# A Nanobody on a Helix and Its Neighbouring Loop: A Worked Example

The surface covered here is mostly one face of a helix, with small and greasy side chains along it and polar, partly acidic ones towards its end. Beyond the helix lies a loop with exposed backbone and an aromatic side chain, and strand residues border the patch. It belongs to TnpB, the accessory protein of an IS66 family insertion sequence element from Steroidobacter. The binder is a nanobody, a single antibody domain that makes contact mainly through three loops, CDR1 to CDR3.

Every structure and every binding outcome below was computed; nothing was measured in a laboratory.

Target sequence: MMRPGAEVAVYLCVAPVDGRKQAASLALLVEQSLGRNVFEPALYVFTTRRRDRVRILYWERNGLCLWSKRLEQQQFIWPRSAPGETVTMNGRTLNALLDGFDVFSQGHRELEIRRVG

Starting binder sequence: QVQLQESGGGLVQAGGSLRLSCKASGIILSDYSMTWYRQAPGKERELVALINKGGRTITVDSVKGRFTISRDNVQNTVYLEMNNLKPEDTAVYYCNAYNRKYGLRYWGQGTQVTVSS

Residues are numbered sequentially along each chain. In the starting model, binder Leu47 (framework) and Leu50 (CDR2) lay against target Leu28, and Leu47 also met Ala24. Binder Ile58 touched Ala24, Phe39 and Leu64, while Asn52 hydrogen-bonded to Glu31. Each step below altered the reference, meaning the best design so far, which at first was the starting binder.

## Step 1: S33K, L50Q and Y98F

In the reference, binder Ser33 (CDR1) hydrogen-bonded to target Gln32, Leu50 (CDR2) lay against Leu28, and Tyr98 (CDR3) rested on Gln32. All three were replaced together.

The triple variant was predicted to be a much weaker binder than the reference, which stayed unchanged. The model gave no reliable placement for it, so its new contacts are unknown. One plausible factor is that glutamine put a polar group where leucine had met leucine, but the three mutations cannot be separated.

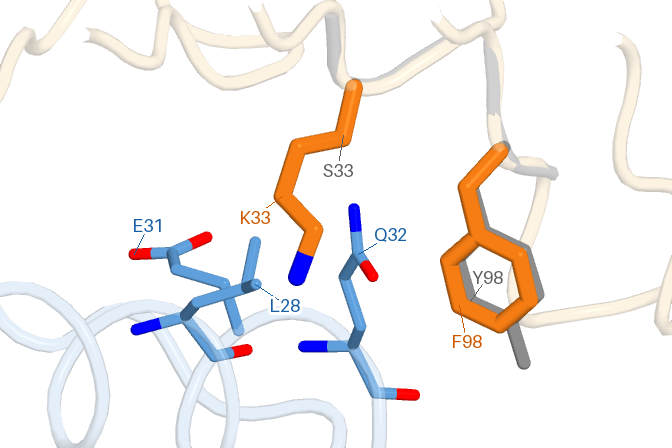
Close-up of Y98F and S33K, with the variant laid onto the earlier design's pose; old side chains are gray, new ones orange, and target residues Leu28, Glu31 and Gln32 blue. Here and below, any dashes link polar atoms that lie close in one sampled model; the text goes by what most predictions agree on, which may be fewer bonds.

## Step 2: T57V

Binder Thr57 (CDR2) sat at the edge of the interface, making only slight contact with target Phe39. Valine is similar in size but has no hydroxyl group.

With T57V, the complex was predicted to be less stable than the reference, and the mutation was not kept. The variant's pose was too uncertain to read contacts from. So slight a starting contact does not explain the loss.

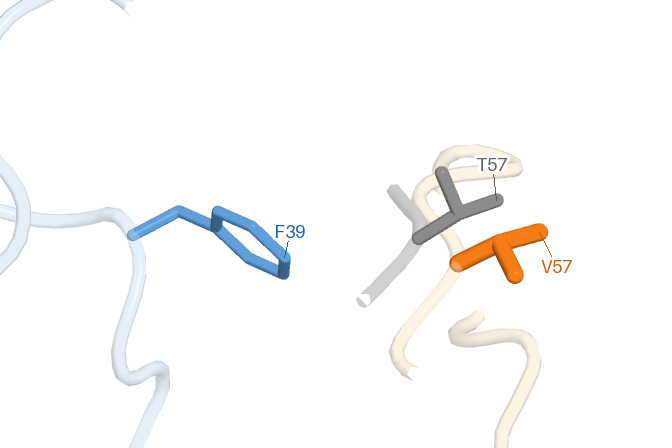
Close-up of T57V beside target residue Phe39.

## Step 3: R56L, T59Y and R105Y

Binder Arg56 (CDR2) lay against target Phe39, Thr59 (CDR2) just reached Ala24, and Arg105 (CDR3) hydrogen-bonded to Gln32. The mutations brought in one greasy and two aromatic side chains.

After the three changes, the binder was expected to hold the target far more loosely than the reference did, so the reference stood. No dependable interface emerged from the model. Leucine might have been thought to suit Phe39, yet greasiness there did not rescue the trio; which change did the harm remains open.

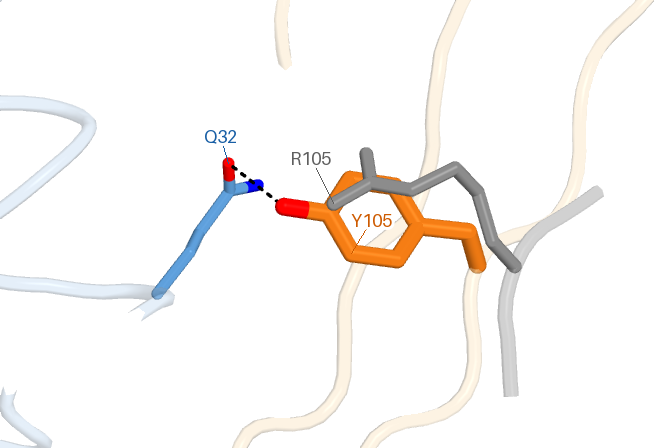
Close-up of R105Y beside target residue Gln32.

## Step 4: L50N, R56W and Y98H

This step returned to three contact positions: Leu50 against target Leu28, Arg56 against Phe39, and Tyr98 against Gln32. Asparagine, tryptophan and histidine took their places.

The variant showed strongly reduced predicted binding, and none of the mutations was carried forward. Its contacts could not be assigned with confidence. Asparagine is smaller and more polar than leucine, a likely poor match for Leu28, though the other two changes may have contributed as much.

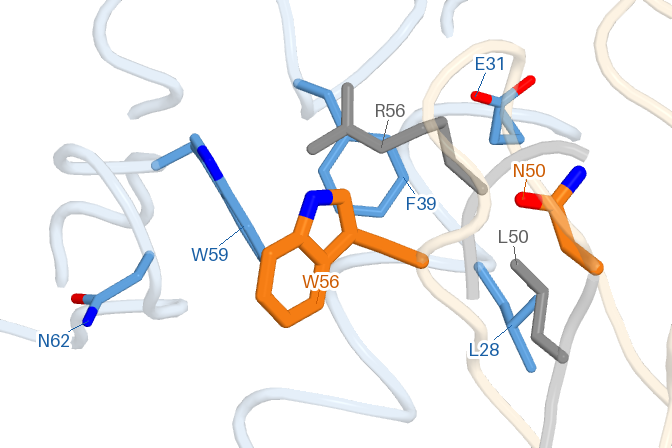
Close-up of R56W and L50N with target residues Leu28, Glu31, Phe39, Trp59 and Asn62.

## Step 5: L50I, R56Y and Y98V

The same three binder positions changed again, starting from the same contacts with target Leu28, Phe39 and Gln32. Isoleucine kept position 50 greasy, tyrosine put a ring at 56, and valine removed one from 98.

For this combination, the model expected binding to fall sharply, and the reference was retained. It offered no trustworthy pose. Valine's lack of an aromatic ring to set against Gln32 may have mattered, but the combination hides each mutation's share.

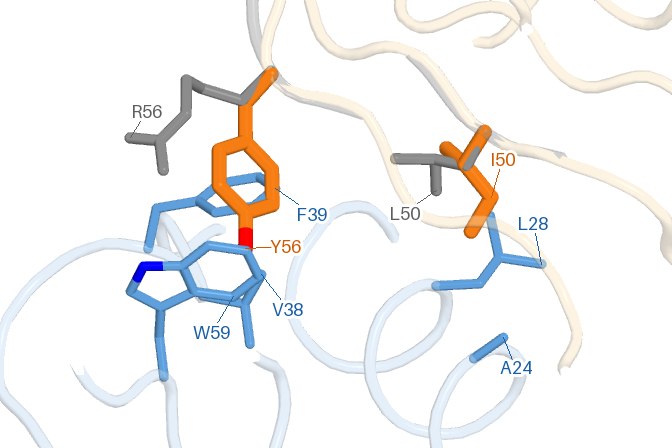
Close-up of R56Y and L50I, with the variant laid onto the earlier design's pose, and target residues Ala24, Leu28, Val38, Phe39 and Trp59.

## Step 6: S33Y, T35L and R100K

Binder Ser33 hydrogen-bonded to target Gln32, and Thr35 (CDR1) lightly touched Leu28 and Gln32. Arg100 (CDR3) hydrogen-bonded to the backbone of Gln32 and lay against Gly35 and Gly117. The two CDR1 residues became larger and greasier, while lysine kept the positive charge at 100.

The predicted effect of the trio on binding was strongly unfavorable, and the reference did not change. The new arrangement was left unresolved. Added bulk in CDR1 may have crowded the helix, but this step alone cannot show it.

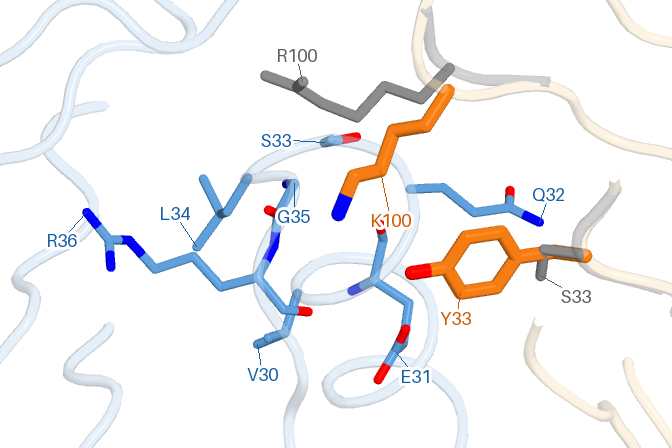
Close-up of R100K and S33Y, with the variant laid onto the earlier design's pose, and target residues Val30, Glu31, Gln32, Ser33, Leu34, Gly35 and Arg36.

## Step 7: R100K

Here the lysine mutation was made alone. Arg100 still had its hydrogen bond to the backbone of target Gln32 and its contacts with Gly35 and Gly117.

Set against the reference, the R100K variant was predicted to be a weaker binder, and arginine was kept. The lysine's contacts could not be established. Because both side chains are positively charged, charge alone was probably not what made arginine useful.

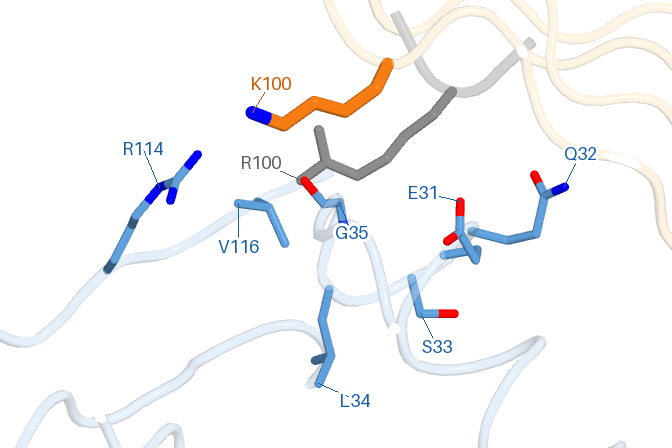
Close-up of R100K with target residues Glu31, Gln32, Ser33, Leu34, Gly35, Arg114 and Val116.

## Step 8: Y98S, R100Q and R105Y

All three mutations fell in CDR3. Tyr98 lay against target Gln32, Arg105 hydrogen-bonded to it, and Arg100 bonded to its backbone while touching Gly35 and Gly117.

With these substitutions in place, the complex was predicted to be less stable, so the reference remained as it was. The model reached no firm placement. Serine is much smaller than tyrosine and probably covered less of Gln32, but the three effects are entangled.

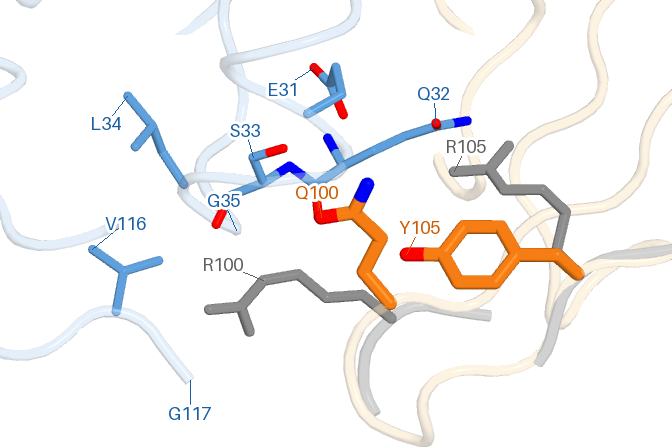
Close-up of R100Q and R105Y, with the variant laid onto the earlier design's pose, and target residues Glu31, Gln32, Ser33, Leu34, Gly35, Val116 and Gly117.

## Step 9: L50R

Leu50 was changed alone, from a greasy side chain against target Leu28 to a long, charged one.

After L50R, the binder was expected to hold on to the target much more loosely than the reference did, and leucine stayed. No contacts could be credited to the arginine. A positive charge is costly to place among greasy neighbours, which is the likely reason.

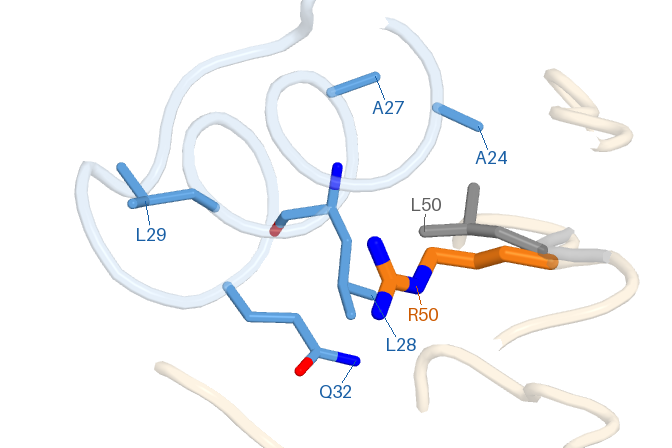
Close-up of L50R, with the variant laid onto the earlier design's pose, and target residues Ala24, Ala27, Leu28, Leu29 and Gln32.

## Step 10: T57S

Thr57, still only grazing target Phe39, was changed to serine, which keeps the hydroxyl but is slightly smaller.

The T57S variant showed greatly improved predicted binding and became the new reference. Ser57 itself still only grazed Phe39. Elsewhere, Leu50 now also met Ala27, and Arg100 met Leu34. The smaller side chain may have let the loop settle differently, but these modest changes do not account for so large a gain.

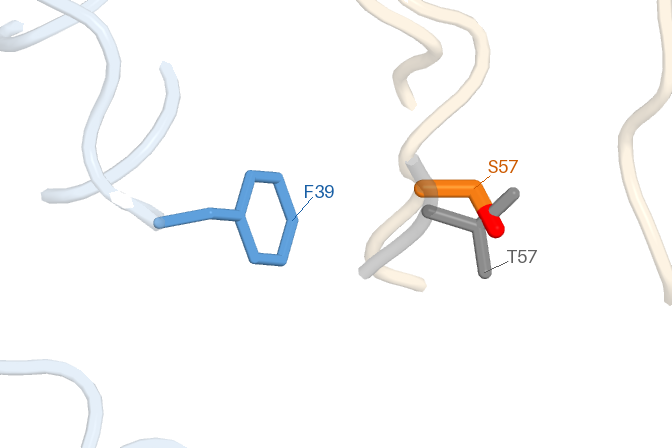
Close-up of T57S beside target residue Phe39.

## Step 11: T35K

Binder Thr35 made light contact with target Leu28 and Gln32. Lysine is longer and carries a positive charge.

For T35K, the model expected binding to fall steeply, and the reference kept threonine. It did not place the variant reliably. Charge beside Leu28 is a plausible cause.

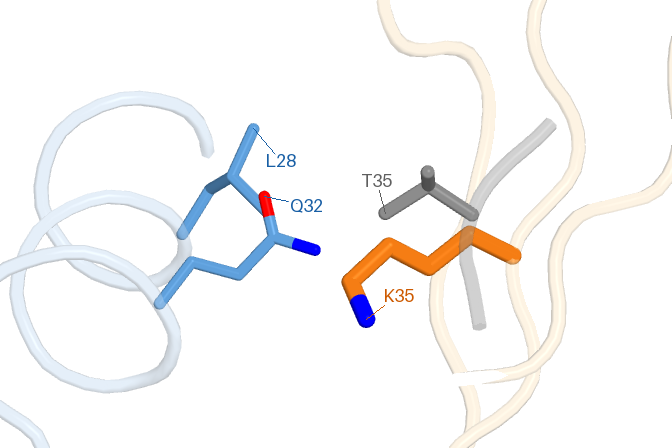
Close-up of T35K with target residues Leu28 and Gln32.

## Step 12: R105P

Arg105 hydrogen-bonded to target Gln32. Proline has neither the charge nor the side-chain polarity to replace that bond.

The predicted effect of R105P on binding was close to null, and the reference kept arginine. Pro105 had no lasting contact with the target, and Arg100 lost its bond to the backbone of Gln32 and its contact with Gly35. That binding nevertheless held suggests that the Arg105 bond contributed little here.

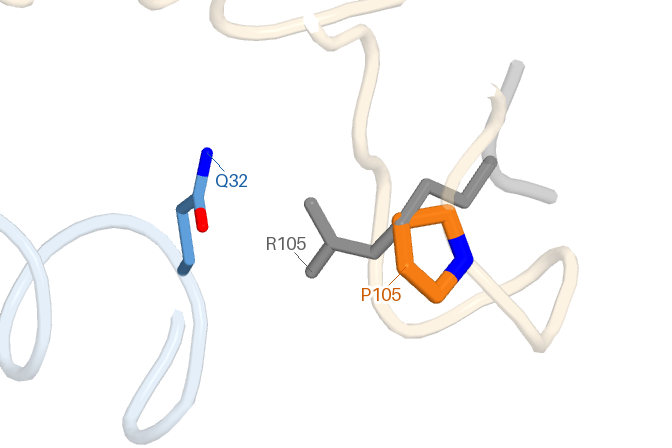
Close-up of R105P beside target residue Gln32.

## Step 13: Y98F

Tyr98 lay against target Gln32. Phenylalanine keeps the aromatic ring and drops the hydroxyl.

The Y98F variant was predicted to be roughly an equivalent binder to the reference, which was left unchanged. Phe98 still rested on Gln32. Nearby, Arg100 gained contact with Val116 but lost its contacts with Ser33 and Leu34 and its salt bridge to Glu85. The ring, rather than the hydroxyl, probably does most of the work at 98.

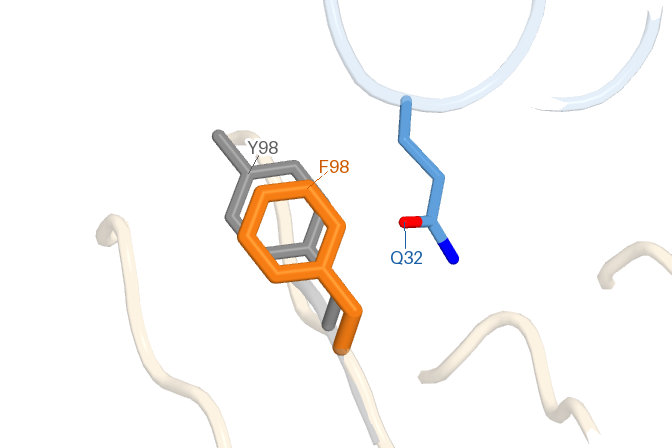
Close-up of Y98F beside target residue Gln32.

## Step 14: S33V, L50Y and S57V

Ser33 hydrogen-bonded to target Gln32, Leu50 lay against Ala27 and Leu28, and Ser57 grazed Phe39. Valine took positions 33 and 57, and tyrosine took 50.

With all three mutations, the complex was predicted to be more stable, and they were carried forward together. Tyr50 hydrogen-bonded to the backbone of Ala27 and lay against Ala27, Leu28 and Glu31. Val33 lightly touched Leu28, Glu31 and Gln32, while Val57 still grazed Phe39. Tyrosine, both aromatic and polar, plausibly helped, but the credit belongs to the set.

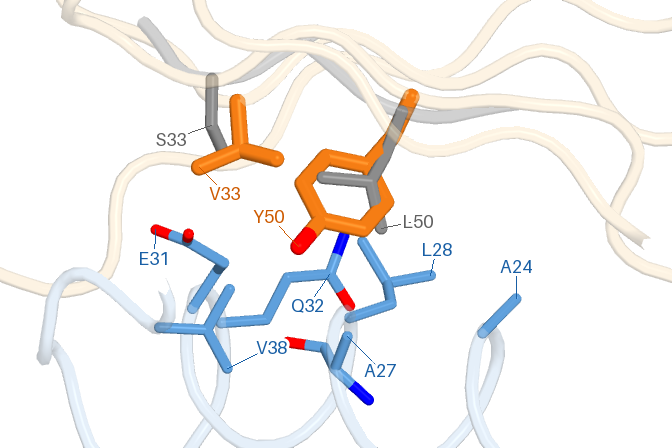
Close-up of L50Y and S33V with target residues Ala24, Ala27, Leu28, Glu31, Gln32 and Val38.

## Step 15: V33K

Val33, in light contact with target Leu28, Glu31 and Gln32, was changed to lysine.

After V33K, the binder was predicted to grip the target far more loosely than the reference did, so valine remained. The lysine's position was not resolved. Attraction to Glu31 might have been hoped for; the cost of placing charge near Leu28 may have outweighed it.

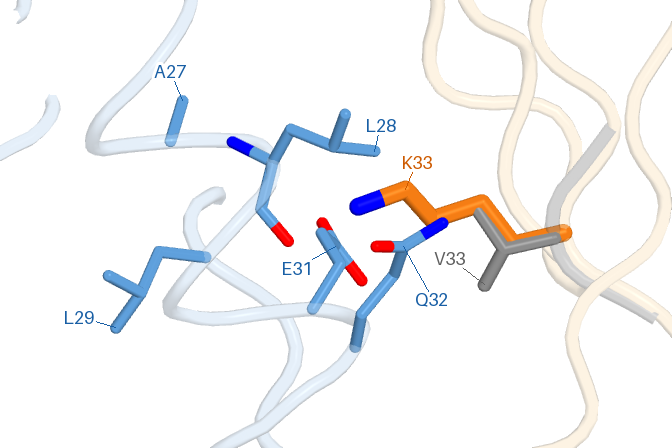
Close-up of V33K, with the variant laid onto the earlier design's pose, and target residues Ala27, Leu28, Leu29, Glu31 and Gln32.

## Step 16: N96R, R100M and R105N

In this reference, Asn96 (CDR3) and Arg105 only brushed target Gln32. Arg100 hydrogen-bonded to the backbone of Ser33 and lay against Leu34 and Gly35.

The triple variant showed severely reduced predicted binding, and the reference stood. Its interface remained undefined. Methionine cannot supply arginine's side-chain hydrogen bonds, a likely part of the loss, though the other mutations are not excluded.

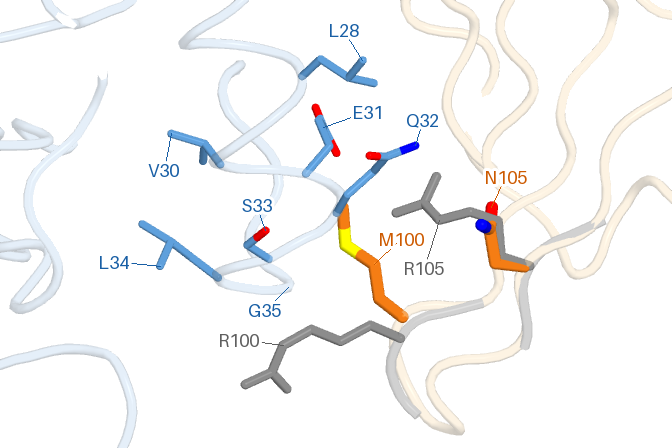
Close-up of R100M and R105N, with the variant laid onto the earlier design's pose, and target residues Leu28, Val30, Glu31, Gln32, Ser33, Leu34 and Gly35.

## Step 17: Y50G

Tyr50 hydrogen-bonded to the backbone of target Ala27 and lay against Ala27, Leu28 and Glu31. Glycine has no side chain to do any of this.

For Y50G, the model expected a large drop in binding, and tyrosine was retained. It proposed no pose worth interpreting. Losing the whole side chain, with its ring and polar group, is the likely reason.

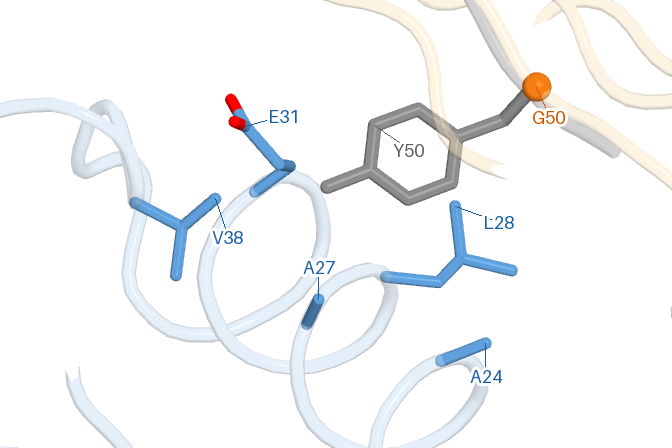
Close-up of Y50G, with the variant laid onto the earlier design's pose, and target residues Ala24, Ala27, Leu28, Glu31 and Val38.

## Step 18: R100H

Arg100 hydrogen-bonded to the backbone of target Ser33 and lay against Leu34 and Gly35. Histidine is shorter, but it is still polar and has an aromatic ring.

The predicted effect of R100H on binding was favorable, and histidine entered the reference. His100 hydrogen-bonded to the backbone of both Gln32 and Ser33 and kept the contacts with Leu34 and Gly35. A compact polar ring seems to suit this exposed backbone.

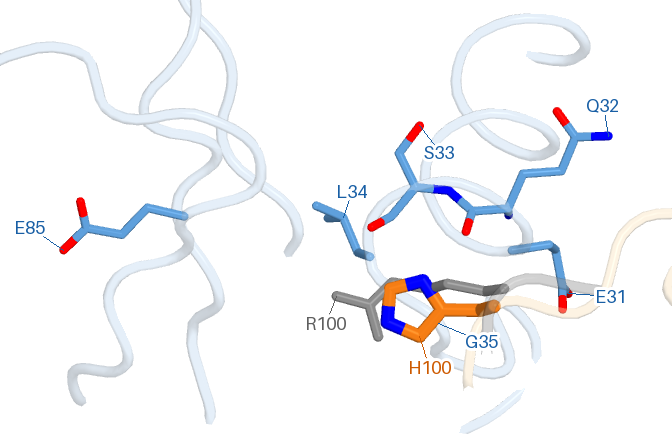
Close-up of R100H with target residues Glu31, Gln32, Ser33, Leu34, Gly35 and Glu85.

## Step 19: N52E, R56H and R105K

Asn52 (CDR2) hydrogen-bonded to target Glu31 and Asn37, Arg56 lay against Phe39, and Arg105 hydrogen-bonded to Gln32.

Set against the reference, this variant was predicted to be a much weaker binder, and its mutations were dropped. Glu52 kept the bond to Asn37 and reached Phe39, but sat close to Glu31. His56 still met Phe39, while Lys105 had no lasting contact. Tyr98 gained a hydrogen bond to the backbone of Gln32, and His100 touched Ser33. Repulsion between Glu52 and Glu31 is the clearest likely cause, though not an isolated one.

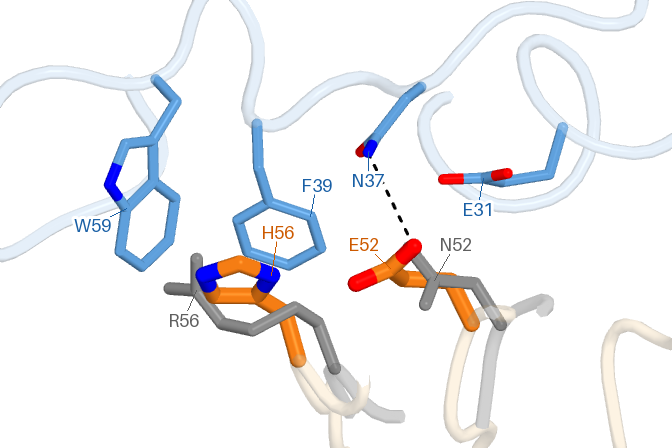
Close-up of N52E and R56H with target residues Glu31, Asn37, Phe39 and Trp59.

## The Final Design

The best design overall was the reference from Step 18, carrying S33V, L50Y, T57V and R100H relative to the start. It was predicted to bind far better than the starting binder, with a confidently modelled interface.

Final binder sequence: QVQLQESGGGLVQAGGSLRLSCKASGIILSDYVMTWYRQAPGKERELVAYINKGGRVITVDSVKGRFTISRDNVQNTVYLEMNNLKPEDTAVYYCNAYNHKYGLRYWGQGTQVTVSS

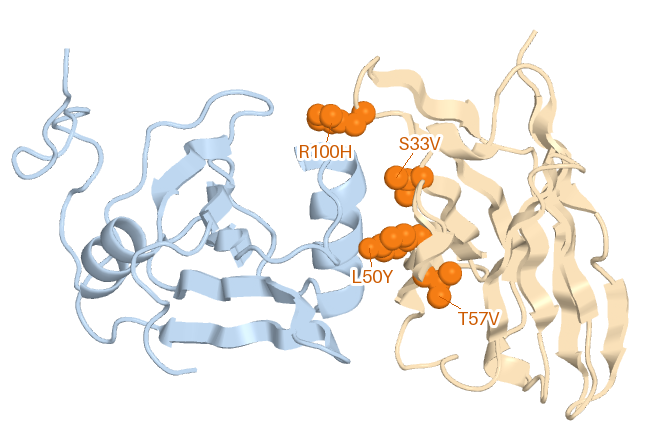
The whole final complex, with the target pale blue, the binder pale orange, and the side chains that differ from the start shown as orange spheres.

## What This Target Wants from a Binder

The predictions favor a CDR2 centred on position 50, with an aromatic side chain that can also hydrogen-bond. Tyr50 served the helix at Ala27, Leu28 and Glu31; arginine in place of the earlier leucine, and glycine in place of the tyrosine, were each predicted to be much worse. Leu47 and Ile58 added greasy contact around Ala24 but were never varied. Asn52 suited Glu31 and Asn37, and an acid there is best avoided, though glutamate was tested only in company.

At position 33, the predictions favor a small, greasy residue over lysine. Lysine was also disfavored at 35, so positive charge facing Leu28 looks like a poor choice.

In CDR3, position 100 wants a polar side chain that can reach the loop backbone at Gln32 and Ser33. Histidine was favored over arginine in the later design, and arginine over lysine in the starting one. Position 98 wants an aromatic ring over Gln32, with or without a hydroxyl. Position 105 looked tolerant when proline was tested alone.

Two positions call for caution. Arg56 met Phe39, and every set that replaced it was predicted to do much worse, but it was never changed alone. At 57, valine was unfavorable in the starting binder yet part of a favorable set later, so its value appears to depend on its surroundings.